The target is a phage tail assembly protein: MQTVKLSAPLQVGGKDVWELTVRPSTIGDEEDAMQDAVGMGKATNPLTTEMTLLARIARVPYDALRGLSSGDYLKLRAAFNVVNRVNAVNADQENPTPEAAGTPEQA

The starting antibody Fv, numbered sequentially along each chain, is: VH: QVQLVQSGAEVKKPGASVKVSCKASGHISTVSPVNWMRQAPGQGLEWMGWIVRKLGILKYADKFQGRVTFTLDTSISTAYMELSRLRSDDTAVYYCARQLSFFLPPLEYWGQGTLVTVSS VL: DVVMTQSPLSLPVTLGQPASISCRSSQSPDQSLLFGFLHWYLQKPGQSPQLLIYKVSNRASGVPDRFSGSGSGTDFTLKISRVEAEDVGVYYCMQTWEDPHTFGQGTKLEIK

In silico complex, binder last:
């Protein structure tokens, strides 16, 4: 979980919200977010697709999320990257393509 | 761990078609795009388009529209790219690339490449 | 189409020295550029491209911290604080905010 402090309040259901808390996304969250973007006719728009996922994991309506300043949005994205950091399970397996000329001995 | 294994090199005559396969191992989300790129000898990378099966998304770069077809066979975890009416300037290494899901780092996993040579 | 222009196209570097690669887009994208849909790839000799940096400044898994990315608007930069022999190859920037997605021309980094 990561908490984002907002520089200006976000309106959610008639209340001022000064913080958003993001959780790690699941594959289900990602599928549902993409389905939301399809329903909006915006599935190939990278900002819209990112926002549909962020709305779900921050548990705010999409339309409320559109009220964020660009600066607060970037804070939210940074928190998302922290909670959803993609790590190789094994760095030795990061390059499945044969690398005879590469330098795998660095492993 | 995801691996993408492409079909072997091909030599084709002008006017023919080629179909390159890209088989994934490991678990990949149903919303993960399959991207296709090519690289002519000594040249840079060129994006050809993408497909996201579950969402019905299929985009071809305008340069290839009408000549390229992307398909998926999920039963064997294999994506295909078919390029028709081949010309000598289609000689290139063709790559597939994927990511674990749509929202993860783009084009994190690449196939080894498939050389397609078009010559008479 | 958005054209991505890299500079320099050839970059000979002494081991242990810093390197910097520039990538510029042909047009100022809409608000989605404020959120950086720009990525960097390295293609080592004889290999497929590999992801280094995504969304301007995020290092991919297993990428050393001597690699960093920055930029805004139309101008983006990849920096290597101390070049090592394993860094040899061709570096590409790529934008994914508009169709078609486009790569820069590539910057060939060599040890001199």
């Amino acid at each position: 979980m990561q908490t984002v402090k907002l520089s200006a309040p976000l309106q959610v259901g008639g209340k001022d919200v000064w913080e958003l808390t993001v959780r790690p996304s699941t594959i289900g969250d990602e599928e549902d977010a993409m389905q939301d973007a399809v329903g909006m006719g915006k599935a190939t728009n990278p900002l819209t697709t990112e926002m549909t996922l962020l709305a779900r994991i921050a548990r705010v309506p999409y339309d409320a999320l559109r009220g964020l300043s660009s600066g607060d949005y970037l804070k939210l994205r940074a928190a998302f990257n922290v909670v959803n950091r993609v790590n190789a399970v094994n760095a030795d397996q990061e390059n499945p393509t044969p690398e005879a000329a590469g330098t795998p001995e660095q492993a | 761990q995801v691996q993408l294994v492409q079909s072997g090199a091909e030599v084709k005559k002008p006017g023919a078609s080629v179909k390159v396969s890209c088989k994934a191992s490991g678990h990949i989300s149903t919303v993960s795009p399959v991207n296709w790129m090519r690289q002519a000898p000594g040249q840079g990378l060129e994006w050809m388009g993408w497909i996201v099966r579950k969402l019905g998304i299929l985009k071809y770069a305008d340069k290839f529209q009408g000549r390229v077809t992307f398909t998926l066979d999920t039963s064997i975890s294999t994506a295909y790219m078919e390029l028709s009416r081949l010309r000598s300037d289609d000689t290139a290494v063709y790559y597939c690339a994927r990511q674990l899901s749509f929202f993860l780092p783009p084009l994190e996993y690449w196939g080894q490449g498939t050389l397609v040579t078009v010559s008479s | 189409d958005v054209v991505m222009t890299q500079s320099p196209l050839s970059l000979p570097v002494t081991l242990g020295q810093p390197a910097s690669i520039s990538c510029r887009s042909s047009q100022s994208p809409d608000q989605s550029l404020l959120f950086g849909f720009l990525h960097w790839y390295l293609q080592k000799p004889g290999q497929s491209p590999q992801l280094l940096i995504y969304k301007v400044s995020n290092r991919a898994s297993g990428v050393p911290d001597r690699f960093s990315g920055s930029g805004s608007g139309t101008d983006f930069t990849l920096k290597i604080s101390r070049v090592e022999a394993e860094d040899v190859g061709v570096y590409y920037c790529m934008q994914t905010w508009e169709d078609p997605h486009t790569f820069g021309q590539g910057t060939k980094l060599e040890i001199k």

Every structure and outcome here is computed, and none rests on a binding measurement.

The first step makes the heavy-chain edits L55F and L100R. L55, in CDR-H2, lies against target M34 and V38, while L100, in CDR-H3, has no lasting contact. The pair is predicted to stabilize the complex, and this variant becomes the parent for further edits. In a shifted pose, F55 covers target M34 and Q35, and R100 just reaches target R85 and V86. A broader ring on the helix and a longer side chain could each contribute.

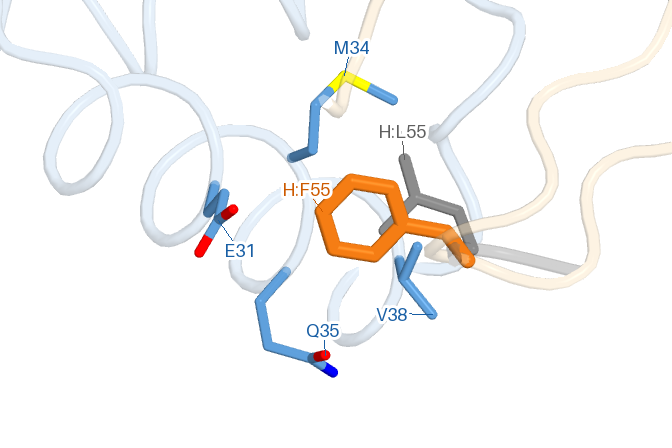
Heavy-chain L55F is shown with the old side chain in gray, the new one in orange, and target E31, M34, Q35 and V38 in blue. Only one of the repeated predictions is pictured each time, with dashes for its possible hydrogen bonds; the discussion ignores those that don't recur across predictions.

Next come light-chain F35L in CDR-L1 and H101Y in CDR-L3, where neither old residue steadily touches the target. The edits are predicted to be harmless but bring no gain, so the parent stays. Neither new residue engages the target either, which probably explains the indifference, although heavy-chain F103 slips off target M34.

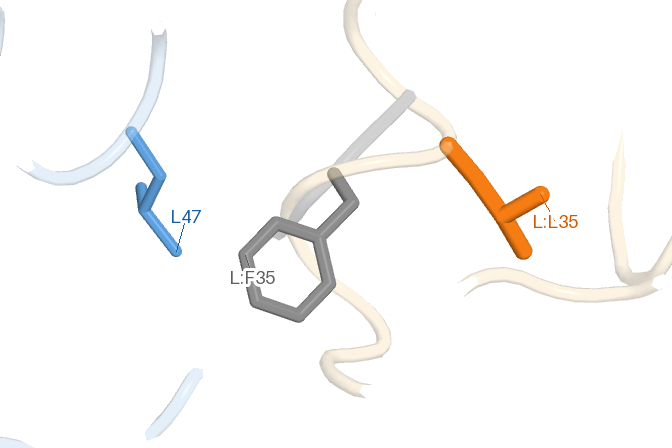
Light-chain F35L is shown with target L47.

Heavy-chain I57L alters a CDR-H2 residue that grazes target M34 and A43, and heavy-chain Y109T a CDR-H3 residue with no regular partner. This variant is predicted to bind worse and is set aside. The pose moves, L57 brushes the same residues plus V38, and T109 remains unengaged. These contacts do not explain the loss.

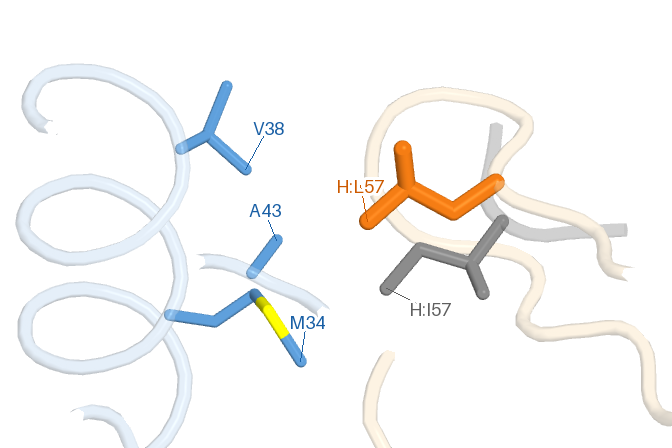
Heavy-chain I57L appears beside target M34, V38 and A43.

The following step combines heavy-chain S29D and F55N. S29, in CDR-H1, hydrogen-bonds to target E30, and F55 rests on target M34 and Q35. The edits are predicted to destabilize the complex severely and are dropped. The modelled pose is too uncertain to read contacts from. Aspartate could repel E30, and asparagine would offer M34 little nonpolar surface, but the two effects cannot be separated.

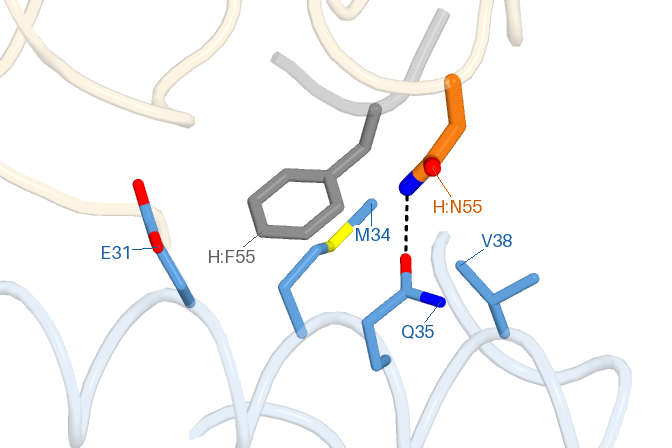
Heavy-chain F55N is drawn with target E31, M34, Q35 and V38.

Heavy-chain F55G and L104N replace that same ring and a CDR-H3 leucine that sits against target F80 and V86. Predicted binding is far worse, and the parent stands. Again the antibody cannot be placed reliably. A plausible cause is the loss of hydrophobic cover on two separate patches, perhaps compounded by glycine loosening CDR-H2.

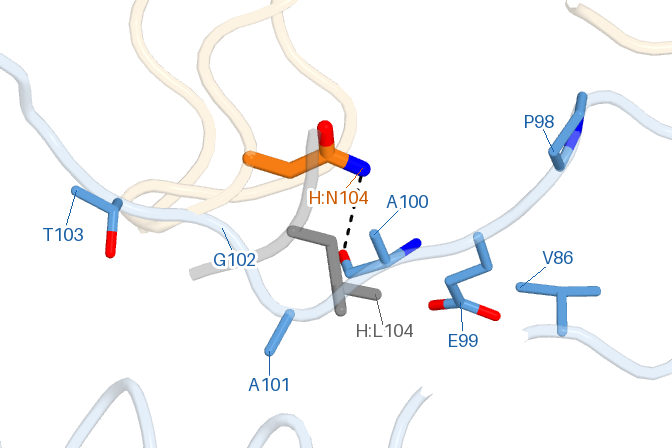
Heavy-chain L104N is shown with target V86 and the stretch from P98 to T103.

Light-chain F37L and S61L follow. F37, in CDR-L1, leans on target P46 and L47, and S61, in CDR-L2, meets target N87. The pair is predicted to be harmful and is not kept. With no dependable pose, the reason is conjecture: leucine may fill the ring's space poorly, or suit the polar N87 less well than serine.

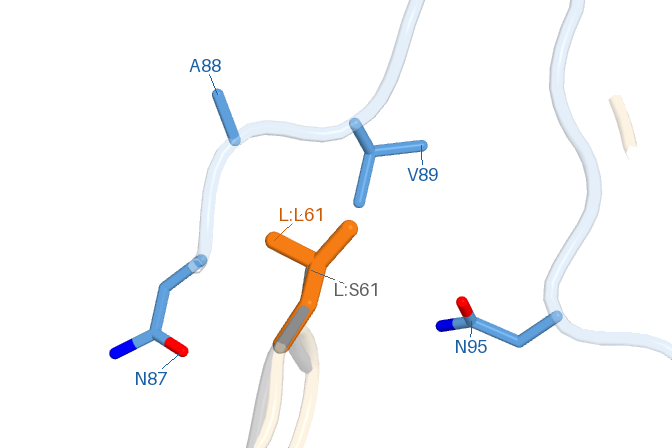
Light-chain S61L, laid onto the parent's pose, appears with target N87, A88, V89 and N95.

Light-chain L34Q and F35Q change neighbours in CDR-L1, where L34 contacts target L47 and F35 has no steady partner. The variant is predicted to bind better and becomes the parent. As the pose adjusts, Q34 gives up the L47 contact and Q35 only skims target R77, so direct contacts hardly account for the gain. Polar side chains may let the loop settle differently, but neither edit can be credited alone.

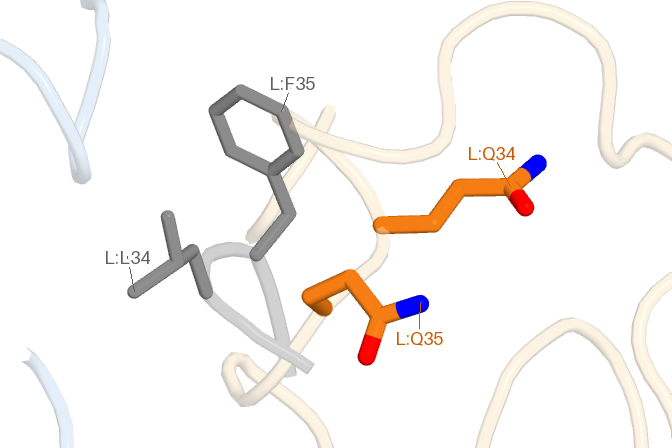
Light-chain L34Q and F35Q are shown with the old binder laid onto the new pose.

The next step pairs heavy-chain S29R with Y109K, replacing the serine bonded to target E30 and the unengaged tyrosine. The edits are predicted to destabilize the complex and are discarded. R29 lies against target I27 instead of pairing with E30, and K109 finds no partner. Heavy-chain T30 also loses its hydrogen bond to target E31, and heavy-chain V31 leaves target M34. Arginine may be too bulky to keep CDR-H1 seated, although both variants lacking Y109 fare worse, so that loss may matter too.

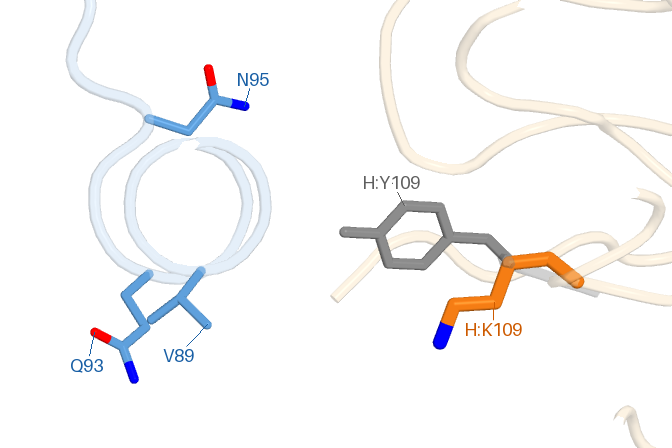
Heavy-chain Y109K is drawn with target V89, Q93 and N95.

Heavy-chain R100L, made alone, restores the starting leucine where arginine lightly touches target R85 and V86. The reversal is predicted to be harmful, so R100 stays. The pose shifts, and leucine makes no lasting contact. This isolates a contribution from the arginine, perhaps through its reach or charge, despite its faint contacts.

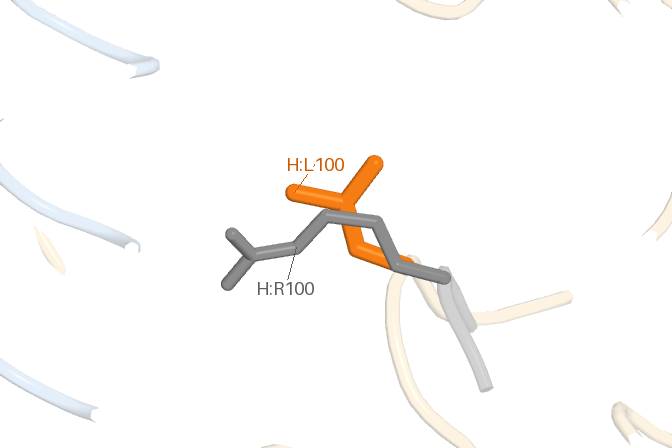
Heavy-chain R100L is shown with the old binder superimposed on the new pose.

Heavy-chain L104Y exchanges a leucine that, in this parent, rests on target F80. Predicted binding is essentially unchanged, and the leucine is retained. The tyrosine settles against target A88, while heavy-chain V31 loses target M34. The position seems to accept another large, mostly nonpolar side chain without profiting from it.

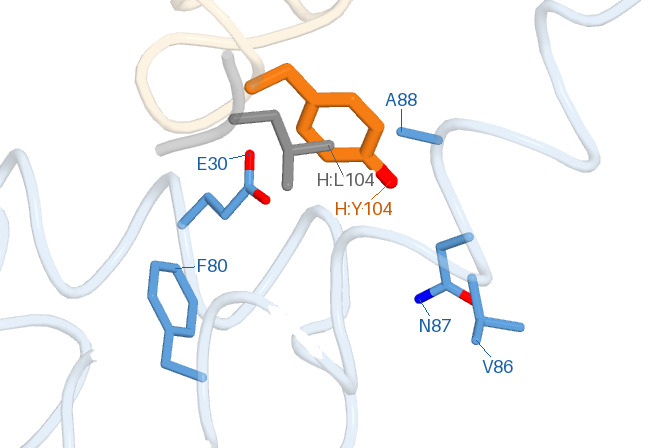
Heavy-chain L104Y appears among target E30, F80, V86, N87 and A88.

Heavy-chain K54H comes with light-chain Y54Q. The CDR-H2 lysine lies along target E31, and the framework tyrosine hydrogen-bonds to target N81 and N87, also pressing against the latter. The variant is predicted to bind worse and is left behind. H54 only grazes E31, and Q54 brushes target N81, V86 and N87 without those hydrogen bonds. Both replacements probably lack reach, and histidine also gives up most of the positive charge beside a glutamate.

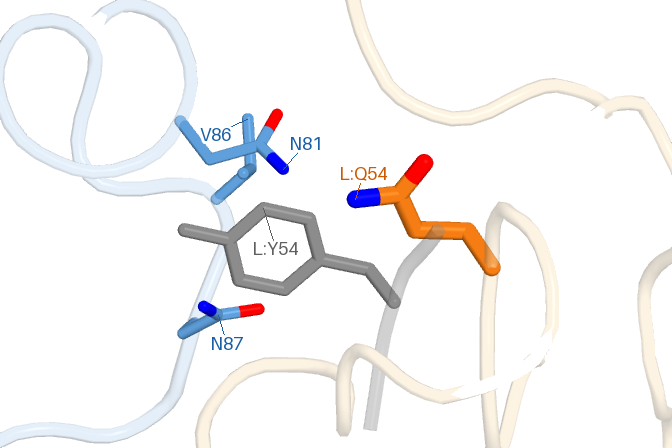
Light-chain Y54Q is shown with target N81, V86 and N87.

Heavy-chain P105D and light-chain K55E are then tried together. The CDR-H3 proline sits on target V86, while the CDR-L2 lysine forms a salt bridge with target E50 and lies against the like-charged target R77. The pair is predicted to be very harmful, and neither edit is kept. D105 loses contact, and E55 hydrogen-bonds to target N81 with the salt bridge gone. Any relief of repulsion near R77 is apparently outweighed by losing that bridge, putting a charge by V86, or both.

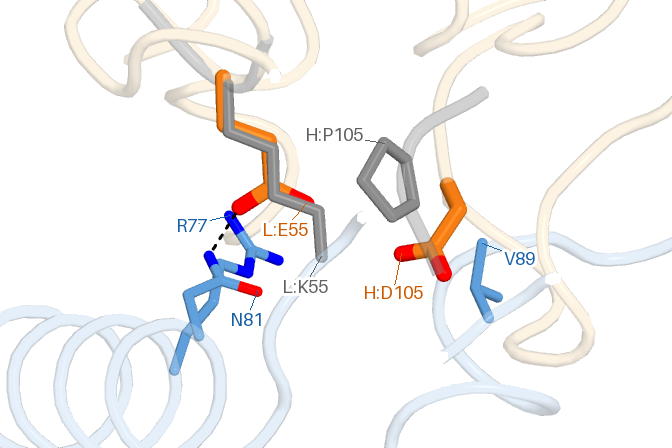
Light-chain K55E and heavy-chain P105D appear with target R77, N81 and V89, the old binder laid onto the new pose.

Heavy-chain V31T changes a single CDR-H1 residue that nestles against target E31 and M34. It is predicted to stabilize the complex and is carried into the parent. T31 keeps both contacts and adds packing and a hydrogen bond with target E30. Nearby, heavy-chain F55 moves from target Q35 and V38 onto E31. Threonine has nearly the shape of valine, so it probably preserves the fit while giving the carboxylate a hydroxyl partner.

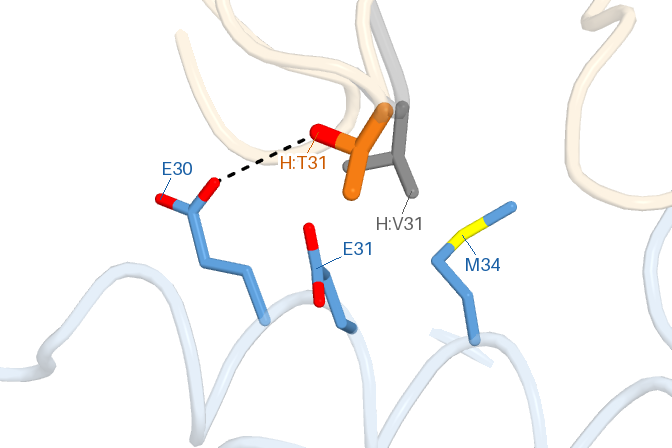
Heavy-chain V31T is drawn with target E30, E31 and M34.

Heavy-chain S101K replaces a CDR-H3 serine hydrogen-bonded to target E30, and light-chain S32T a CDR-L1 serine that skims target S70. The variant is predicted to bind worse, so both serines stay. K101 does form a salt bridge with E30, and some contacts appear elsewhere, but heavy-chain T30 loses its bond to target E31 and heavy-chain T31 no longer packs against either glutamate. The long lysine may win its charge pair by displacing CDR-H1.

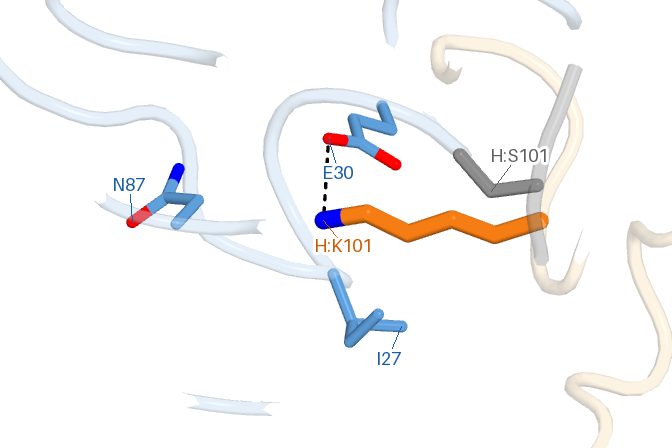
Heavy-chain S101K is shown with target I27, E30 and N87, the old binder laid onto the new pose.

Heavy-chain F55L and L104D alter the ring on target E31 and M34 and the leucine now on target V86. They are predicted to destabilize the complex greatly and are rejected. L55 still reaches M34, along with target A43, but D104 has no steady contact, and heavy-chain T31, W50 and F103 each lose some packing. Aspartate likely suits the nonpolar patch poorly, though the smaller residue at 55 may share the blame.

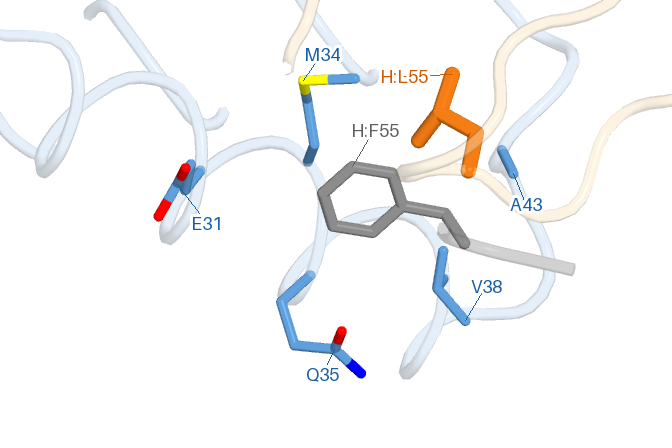
Heavy-chain F55L appears with target E31, M34, Q35, V38 and A43.

Heavy-chain W50T is paired with light-chain W97Y. W50, in CDR-H2, abuts target T44, and W97, in CDR-L3, lightly touches target P46. Predicted binding is much worse, and the parent is unchanged. Y97 keeps the light touch, but T50 loses T44 and heavy-chain T31 loses its packing on the helix. New links from heavy-chain R100 to target D92 and from the light-chain L33 backbone to target R77 do not compensate. The bulk of W50 may support the whole pose, although this step does not isolate it.

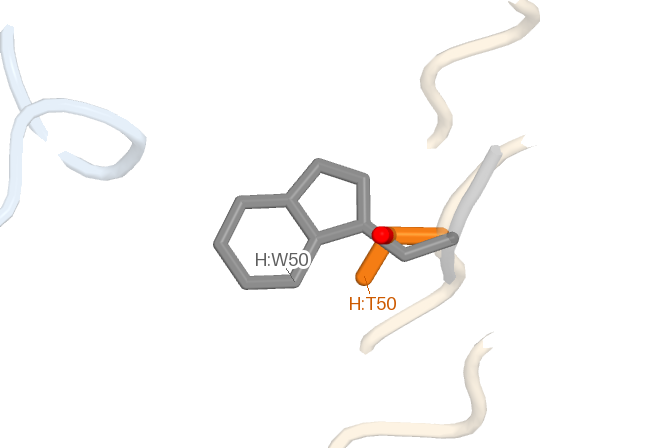
Heavy-chain W50T is shown with the old binder overlaid on the new pose.

The best design of the series carries heavy-chain V31T, L55F and L100R with light-chain L34Q and F35Q. It is predicted to bind far better than the start, through a confidently modelled interface.

Its sequence is: VH: QVQLVQSGAEVKKPGASVKVSCKASGHISTTSPVNWMRQAPGQGLEWMGWIVRKFGILKYADKFQGRVTFTLDTSISTAYMELSRLRSDDTAVYYCARQRSFFLPPLEYWGQGTLVTVSS VL: DVVMTQSPLSLPVTLGQPASISCRSSQSPDQSLQQGFLHWYLQKPGQSPQLLIYKVSNRASGVPDRFSGSGSGTDFTLKISRVEAEDVGVYYCMQTWEDPHTFGQGTKLEIK

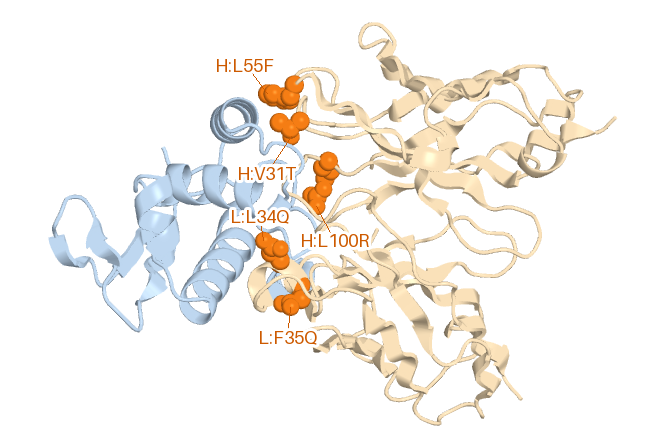
The whole complex shows the target in pale blue and the binder in pale orange, with side chains that differ from the start as orange spheres.

Against this target, the predictions favor small hydroxyl side chains facing E30 and E31, supplied by heavy-chain S29, T30, T31 and S101. Beside them they favor aromatic cover: heavy-chain F55, F102 and F103 around target M34, heavy-chain W50 on target T44, and light-chain F37 on target P46 and L47. Nonpolar heavy-chain L104 and P105 cover target V86, with tyrosine tolerated at 104, and light-chain L33 lies against target L47, Y73 and L74. Heavy-chain K54 and light-chain K55 pair with target E31 and E50, respectively. Arginine is preferred to leucine at heavy-chain 100, and glutamines are favored as a pair at light-chain 34 and 35.

The cautions come from paired edits and are therefore less certain. The predictions argue against acids at heavy-chain 29, 104 or 105 or light-chain 55, against long basic side chains replacing the serines at target E30, and against shrinking the aromatics at heavy-chain 50 and 55 or light-chain 37 and 54.